Mutating a nanobody against a Porphyromonas metallo-beta-lactamase domain-containing protein

The target was a metallo-beta-lactamase domain-containing protein from Porphyromonas, possibly a single domain of it: MDSTYIHRPSFAAHRLIIGETSFSYPLLWLDTTSGCWELSSFSHESEAVVFLSGSLLLCPADLSPHLPADTQSVTLSEMQSRLHLLQTVPVHLYHFPTVSSLAHLLR

The starting nanobody, numbered sequentially along the chain: EVQLVESGGGLVQAGGSLRLFCAASGFTLIDYSTAWLRQAPGKRREWVALISRDGSIYYADSVKDRFTISRDNAKNTVSLQMNSLKPEDTAIYFCARRKGIFGQLWGQGTQVTVSS

Here is the predicted structure of the unmutated complex.
């Protein structure tokens, strides 16, 4: 393996963005059984995760990554539903360290 | 009158091959991303292959190197060549055109059954 991040199971950040909605302090992991991203709330004390300052963006693999100007905050349950619907196509996970940063493809 | 119609499904023994077809009417497939998805009994629908407008191709890890997606612009079809089939490939296969970030236009599906 040539990268330590290829097989890390969990990512946390300040925000997760899907479309025009956001969720604060996400914990994302790739479920090895389903091959799908799953979402919960990040807890500092109880988890060994890669915390990435800034925003995580999940979007369809065939679209260019783009941070929207504004997002609507949603509940965990609402974002989980959106995540499920999104994953009927291939998706990429990107990290934006700041709002003006280039997207960093994580997976 | 925008439609997608899947065909080519059937029963095949493990190790065999099938070719699925997706015919579009009412629109031109090259202008959209087109995906193949499948749904096995008791499982959620999962994508297996996608060809984008610019021709970029994506495969799910479970089918990579066994399945090949292609587009025939003259016939306005997308096909999925499935080789080295396994019982776990048994599912209803759907062709989908993506509409926005979440919505998709779906066909009715075609059954693929792989016997051991």

All structures and outcomes here were predicted by computation, and none was measured in an experiment.

The first step changed the binder's glycine 103 to glutamine and glutamine 104 to phenylalanine, both in CDR3, and the binder ended up with better predicted binding. Gln104 had only grazed the target's Thr88 and Val89, whereas the phenyl ring settled against Val89, a suitably hydrophobic partner. Position 103 made no lasting contact in either form. Elsewhere, the binder's Leu50 picked up target Val89 as Arg98 let it go, and its Ser52 met target Asp62. The ring was a plausible source of the gain, but the mutations were not separated. Both entered the baseline.

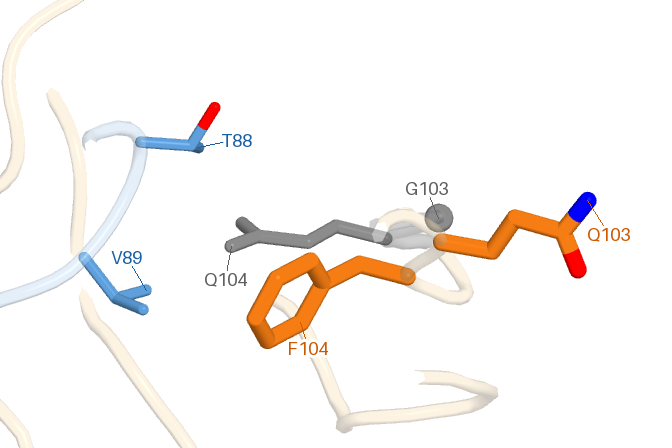
Glutamine 104 to phenylalanine and glycine 103 to glutamine near target Thr88 and Val89, with old side chains gray, new ones orange and target residues blue. Here and below, any dashes link polar atoms that lie close in one sampled model; only those that persist from model to model count as bonds in the text.

The model suggested that phenylalanine 102 to tryptophan with phenylalanine 104 to tyrosine left affinity lower than before. In CDR3, Trp102 covered the same target residues as Phe102, namely Ile18 on a strand and the helical Arg82, Leu85 and Leu86, so its extra bulk found no new partner. Tyr104 only skimmed target Thr88 and Val89, perhaps because its hydroxyl preferred solvent. Neither mutation was kept.

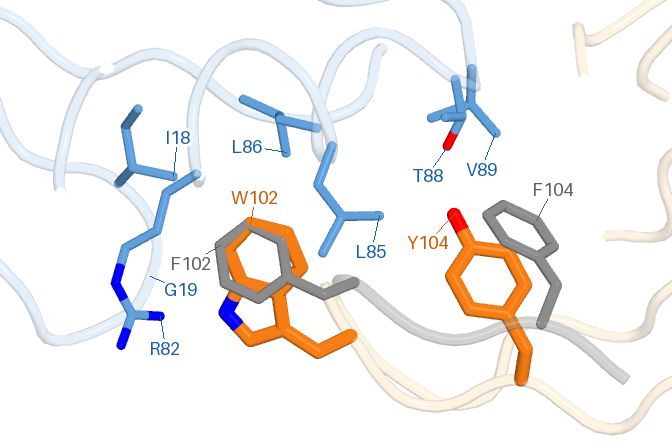
Phenylalanine 102 to tryptophan and phenylalanine 104 to tyrosine, with target Ile18, Arg82, Leu85, Leu86 and Val89.

Carrying arginine 98 to glycine and isoleucine 101 to tyrosine in CDR3, the binder formed a predicted interaction far weaker than the baseline's. Arg98 had made a salt bridge to target Asp62 while lying against Pro60 and Leu63, and Ile101 had touched target Pro60 and Leu86. The variant could not be placed reliably, so its contacts were unknown, but glycine could supply neither the charge nor the packing of arginine.

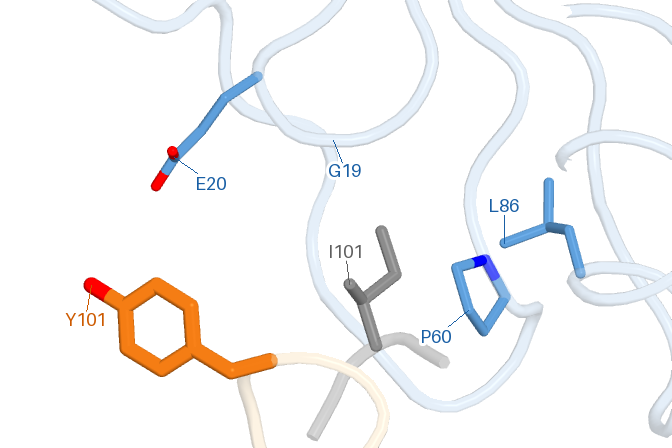
Isoleucine 101 to tyrosine, laid onto the earlier pose, with target Gly19, Glu20, Pro60 and Leu86.

Where serine 33 to histidine and phenylalanine 104 to tyrosine were made, computed affinity fell steeply. The binder's Ser33, in CDR1, had hydrogen-bonded to target Asp62, the partner of its Arg98. No trustworthy complex emerged. An imidazole may have crowded that site, although the tyrosine could also have disturbed the packing on target Val89.

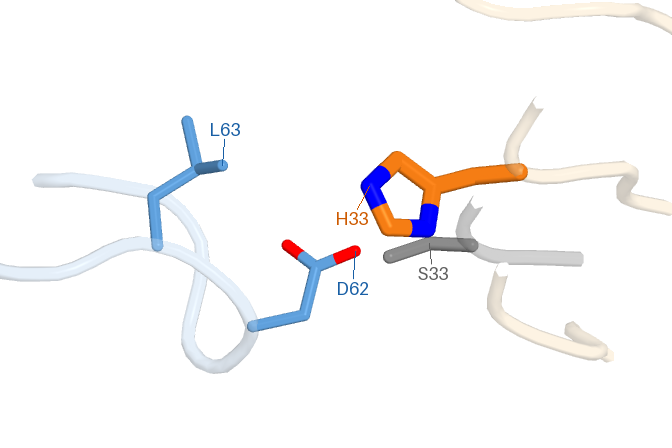
Serine 33 to histidine beside target Asp62 and Leu63.

With serine 33 to glycine and arginine 98 to glutamine, the binder was predicted to hold the target far more loosely. This step removed both the hydroxyl and the positive charge that had engaged target Asp62. The model found no convincing binding mode, consistent with that carboxylate being an anchor.

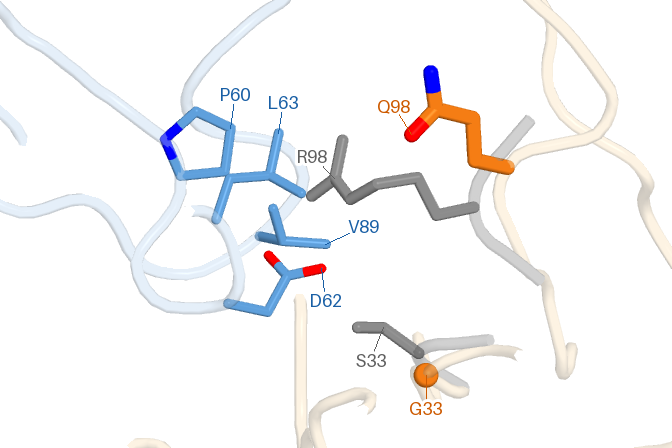
Arginine 98 to glutamine and serine 33 to glycine, laid onto the earlier pose, with target Pro60, Asp62 and Leu63.

Introduced into the baseline, serine 33 to asparagine and phenylalanine 102 to tyrosine produced a loss in predicted binding. Asn33 kept the hydrogen bond to target Asp62 and also reached its backbone. However, Tyr102 lost target Arg82, and the binder's Ser52 and Tyr58 came away from target Asp62 and Pro90, respectively. The added hydrogen bonding apparently did not repay the lost packing.

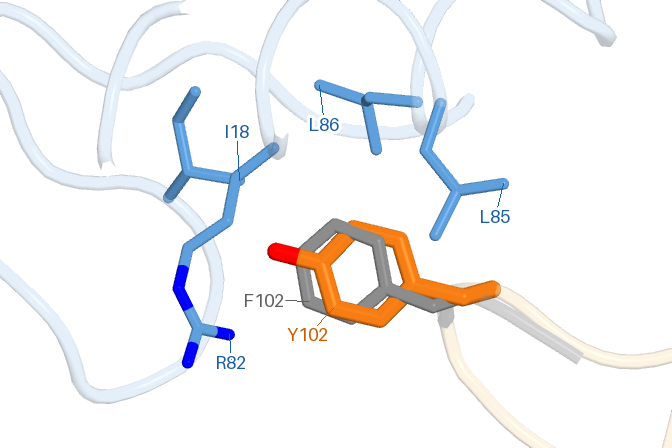
Phenylalanine 102 to tyrosine among target Ile18, Arg82, Leu85 and Leu86.

As for tyrosine 58 to threonine with isoleucine 101 to tyrosine, the binder ended up binding far worse in the model. Tyr58, in CDR2, had rested on target Ala61 and Pro90 and hydrogen-bonded to the Ala61 backbone, whereas the short threonine held no stable contact. Tyr101 spread onto target Ile18, Gly19, Cys59 and Leu63, but the binder's Arg98 traded target Leu63 for Val89, and its Leu50 and Ser52 lost their gains from the first step. Touching more of the target at one position did not ensure a better overall fit.

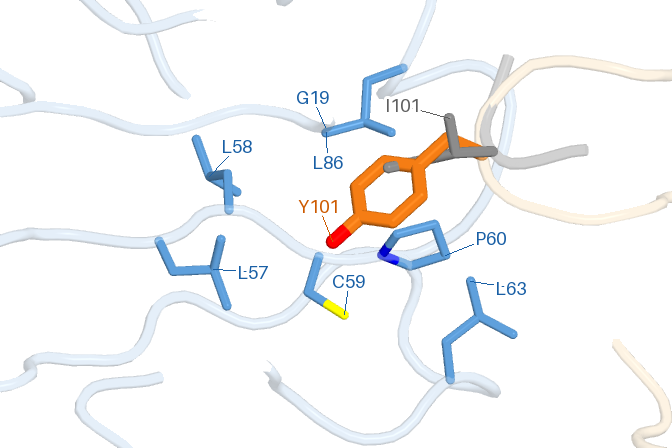
Isoleucine 101 to tyrosine with target Gly19, Cys59, Pro60, Leu63 and Leu86.

The model indicated that tyrosine 58 to isoleucine with isoleucine 101 to threonine left affinity below the baseline's. Ile58 retained target Pro90 but lost Ala61, having no hydroxyl to offer its backbone. The smaller, more polar Thr101 retained target Pro60 but lost Leu86. Either loss could have contributed.

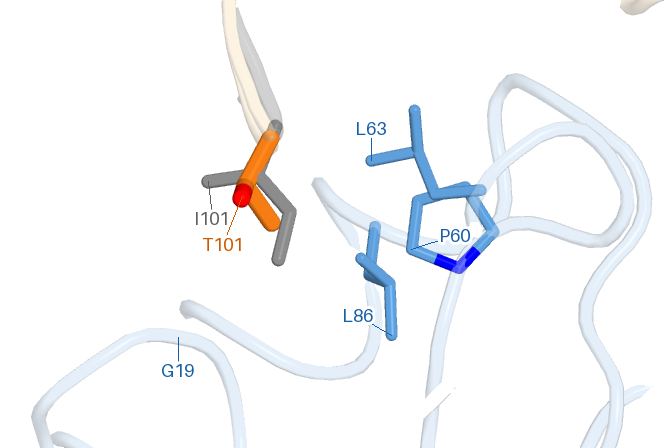
Isoleucine 101 to threonine with target Gly19, Pro60, Leu63 and Leu86.

Carrying tyrosine 58 to arginine and isoleucine 101 to valine, the binder formed a weaker modelled interaction than the baseline did. Arg58 lay on target Ala61 without the hydrogen bond or the Pro90 contact, and Val101 touched target Gly19 and Pro60 but not Leu86. Again, losing the ring at 58 while shrinking 101 seemed to thin the hydrophobic packing.

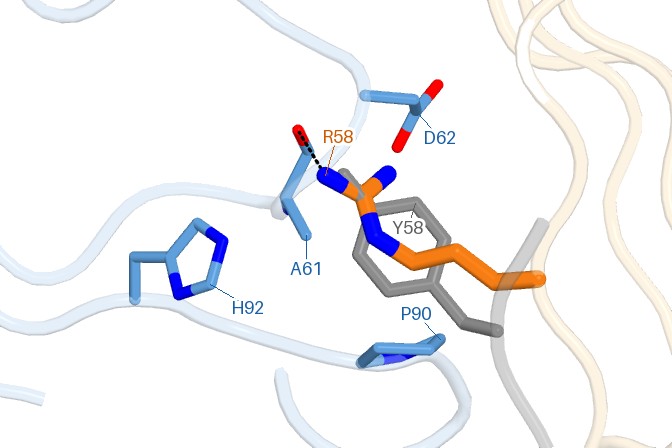
Tyrosine 58 to arginine near target Ala61, Asp62, Pro90 and His92.

Where arginine 98 to lysine and phenylalanine 104 to tyrosine were made, predicted affinity dropped sharply. The variant had no dependable placement, although lysine preserved the charge. Target Asp62 may have needed the flat guanidinium's hydrogen-bonding geometry, but the tyrosine's share of the loss could not be separated out.

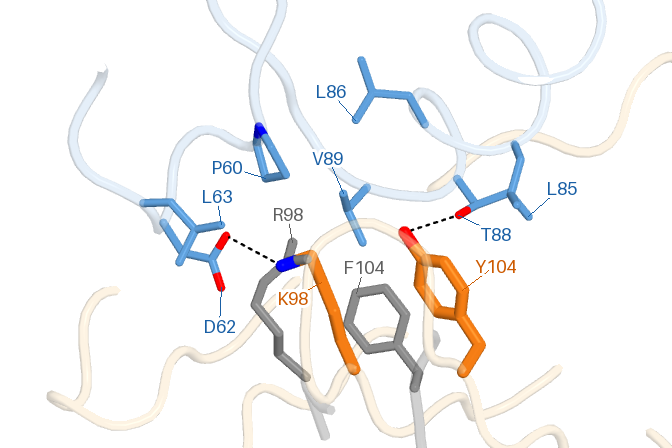
Arginine 98 to lysine and phenylalanine 104 to tyrosine, with target Pro60, Asp62, Leu63, Thr88 and Val89.

With leucine 50 to isoleucine and isoleucine 101 to methionine, the binder was expected to hold the target more tightly. Ile50, in CDR2, met target Asp62, Val89 and Pro90 just as leucine had. Met101 kept target Pro60 and Leu86 and added Ile18 and Gly19, suggesting that a long, flexible, nonpolar chain suited this surface. The binder's Tyr58 lost target Pro90. Both mutations passed into the baseline.

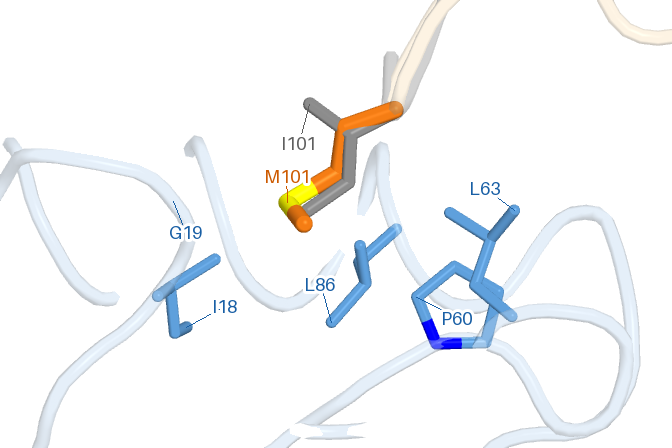
Isoleucine 101 to methionine among target Ile18, Gly19, Pro60, Leu63 and Leu86.

Introduced into that baseline, isoleucine 50 to leucine and serine 52 to proline produced a gain in computed binding. The restored Leu50 touched target Asp62 and Val89 but not Pro90, and Pro52 sat against Asp62 as serine had. The binder's framework Trp106 reached target Thr88, while its Met101 left target Pro60. These contacts did not clearly explain the gain, though proline may have stiffened CDR2 in a useful shape. This design became the baseline.

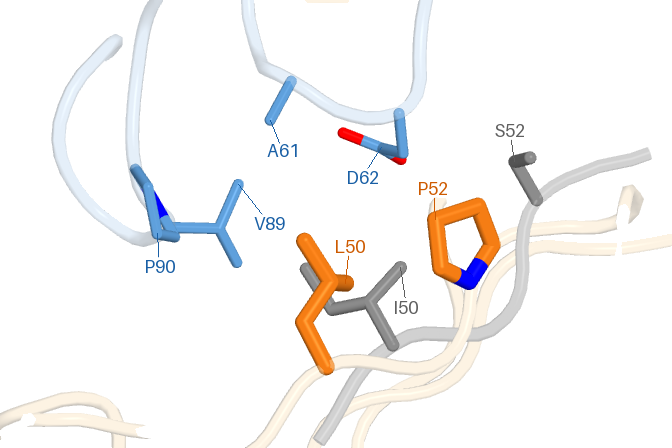
Isoleucine 50 to leucine and serine 52 to proline, with target Ala61, Asp62, Val89 and Pro90.

After leucine 50 to aspartate and tyrosine 58 to asparagine, the binder ended up with far worse predicted binding. No credible complex was obtained. Leu50 had lain against target Asp62 and Val89, so aspartate there probably faced both a like charge and a greasy surface. Asparagine also removed the ring that had covered target Ala61.

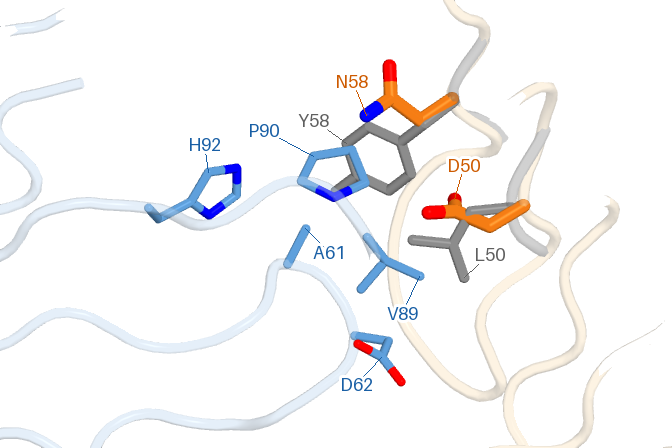
Leucine 50 to aspartate and tyrosine 58 to asparagine, laid onto the earlier pose, with target Ala61, Asp62, Val89 and Pro90.

The model suggested that serine 33 to tyrosine with phenylalanine 104 to tyrosine left affinity far lower than before. The binding geometry was uncertain. As with histidine, a ring may have been too large beside target Asp62, but both steps also replaced the binder's Phe104, which by now rested on target Thr88 and Val89.

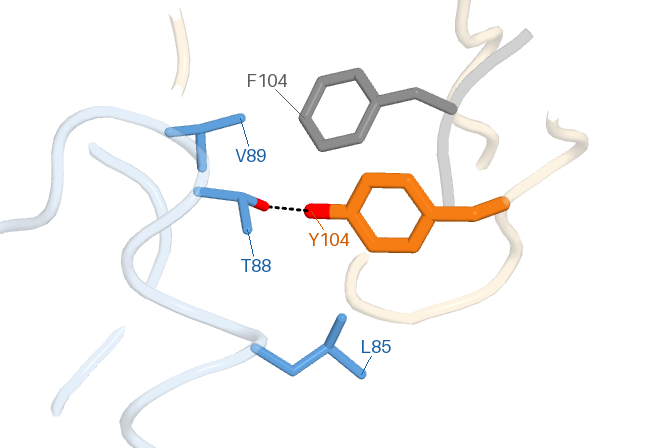
Phenylalanine 104 to tyrosine near target Leu85, Thr88 and Val89.

Carrying phenylalanine 102 to leucine and phenylalanine 104 to leucine, the binder formed a weaker predicted interaction than the baseline did. Leu102 held target Arg82 and Leu86 but lost Ile18 and Leu85, and Leu104 merely brushed target Thr88 and Val89. Contacts elsewhere were both gained and lost. Hydrophobicity without the reach of the rings appeared insufficient.

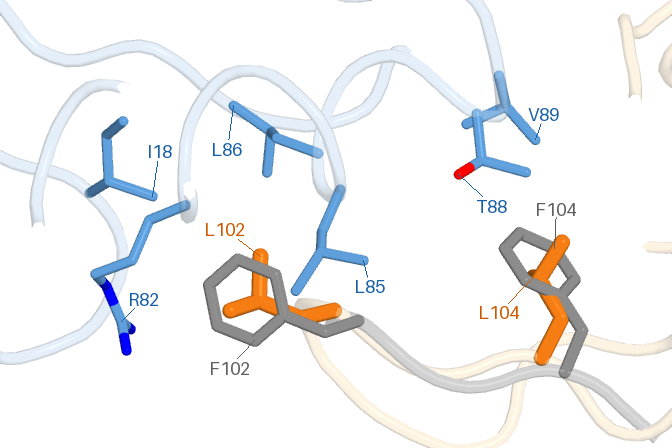
Phenylalanine 102 to leucine and phenylalanine 104 to leucine, with target Ile18, Arg82, Leu85, Leu86, Thr88 and Val89.

Where serine 33 to asparagine and tyrosine 58 to arginine were made, modelled affinity fell a long way. Asn33 again added a hydrogen bond to the backbone of target Asp62, and Arg58 stayed on target Ala61. The binder's Met101 regained target Pro60, while its Leu50 and Phe102 lost target Val89 and Leu85, respectively. These modest shifts did not account for so large a drop.

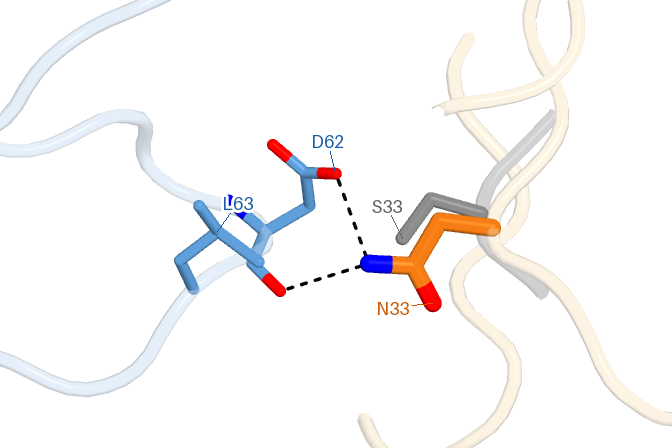
Serine 33 to asparagine beside target Asp62 and Leu63.

The best design came from the twelfth step and differed from the start by Pro52, Met101, Gln103 and Phe104. Its interface was modelled with confidence, and it was predicted to bind far better than the starting nanobody.

Its sequence: EVQLVESGGGLVQAGGSLRLFCAASGFTLIDYSTAWLRQAPGKRREWVALIPRDGSIYYADSVKDRFTISRDNAKNTVSLQMNSLKPEDTAIYFCARRKGMFQFLWGQGTQVTVSS

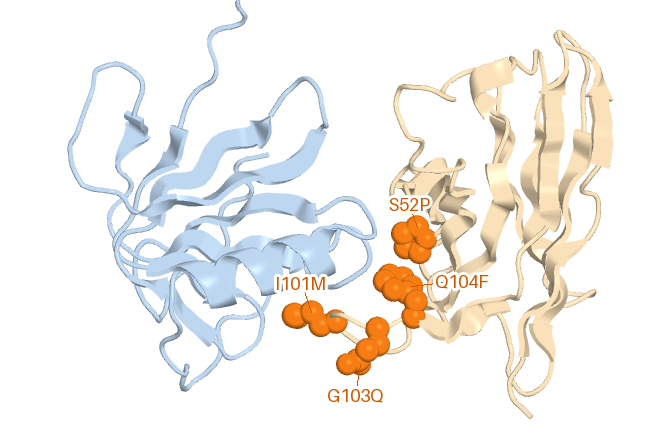
The whole final complex, with the target pale blue, the binder pale orange and side chains that differ from the start as orange spheres.

Because mutations came in pairs, the preferences at single positions remained inferences. The predictions favored a binder that surrounded target Asp62 with a small hydroxyl at 33, arginine at 98, an aliphatic residue at 50 and proline at 52. They also favored nonpolar packing around that center: flexible Met101 against target Gly19 and Leu86, Phe102 across target Ile18, Arg82, Leu85 and Leu86, and Tyr58 on target Ala61. The binder's Phe104 and framework Trp47 and Trp106 covered the target loop from Thr88 to Pro90. The predictions went against designs that replaced the binder's Ser33, Tyr58 or Arg98, put an acid at 50, placed tyrosine or a shorter side chain at 101, or exchanged Phe102 or Phe104, even for close relatives.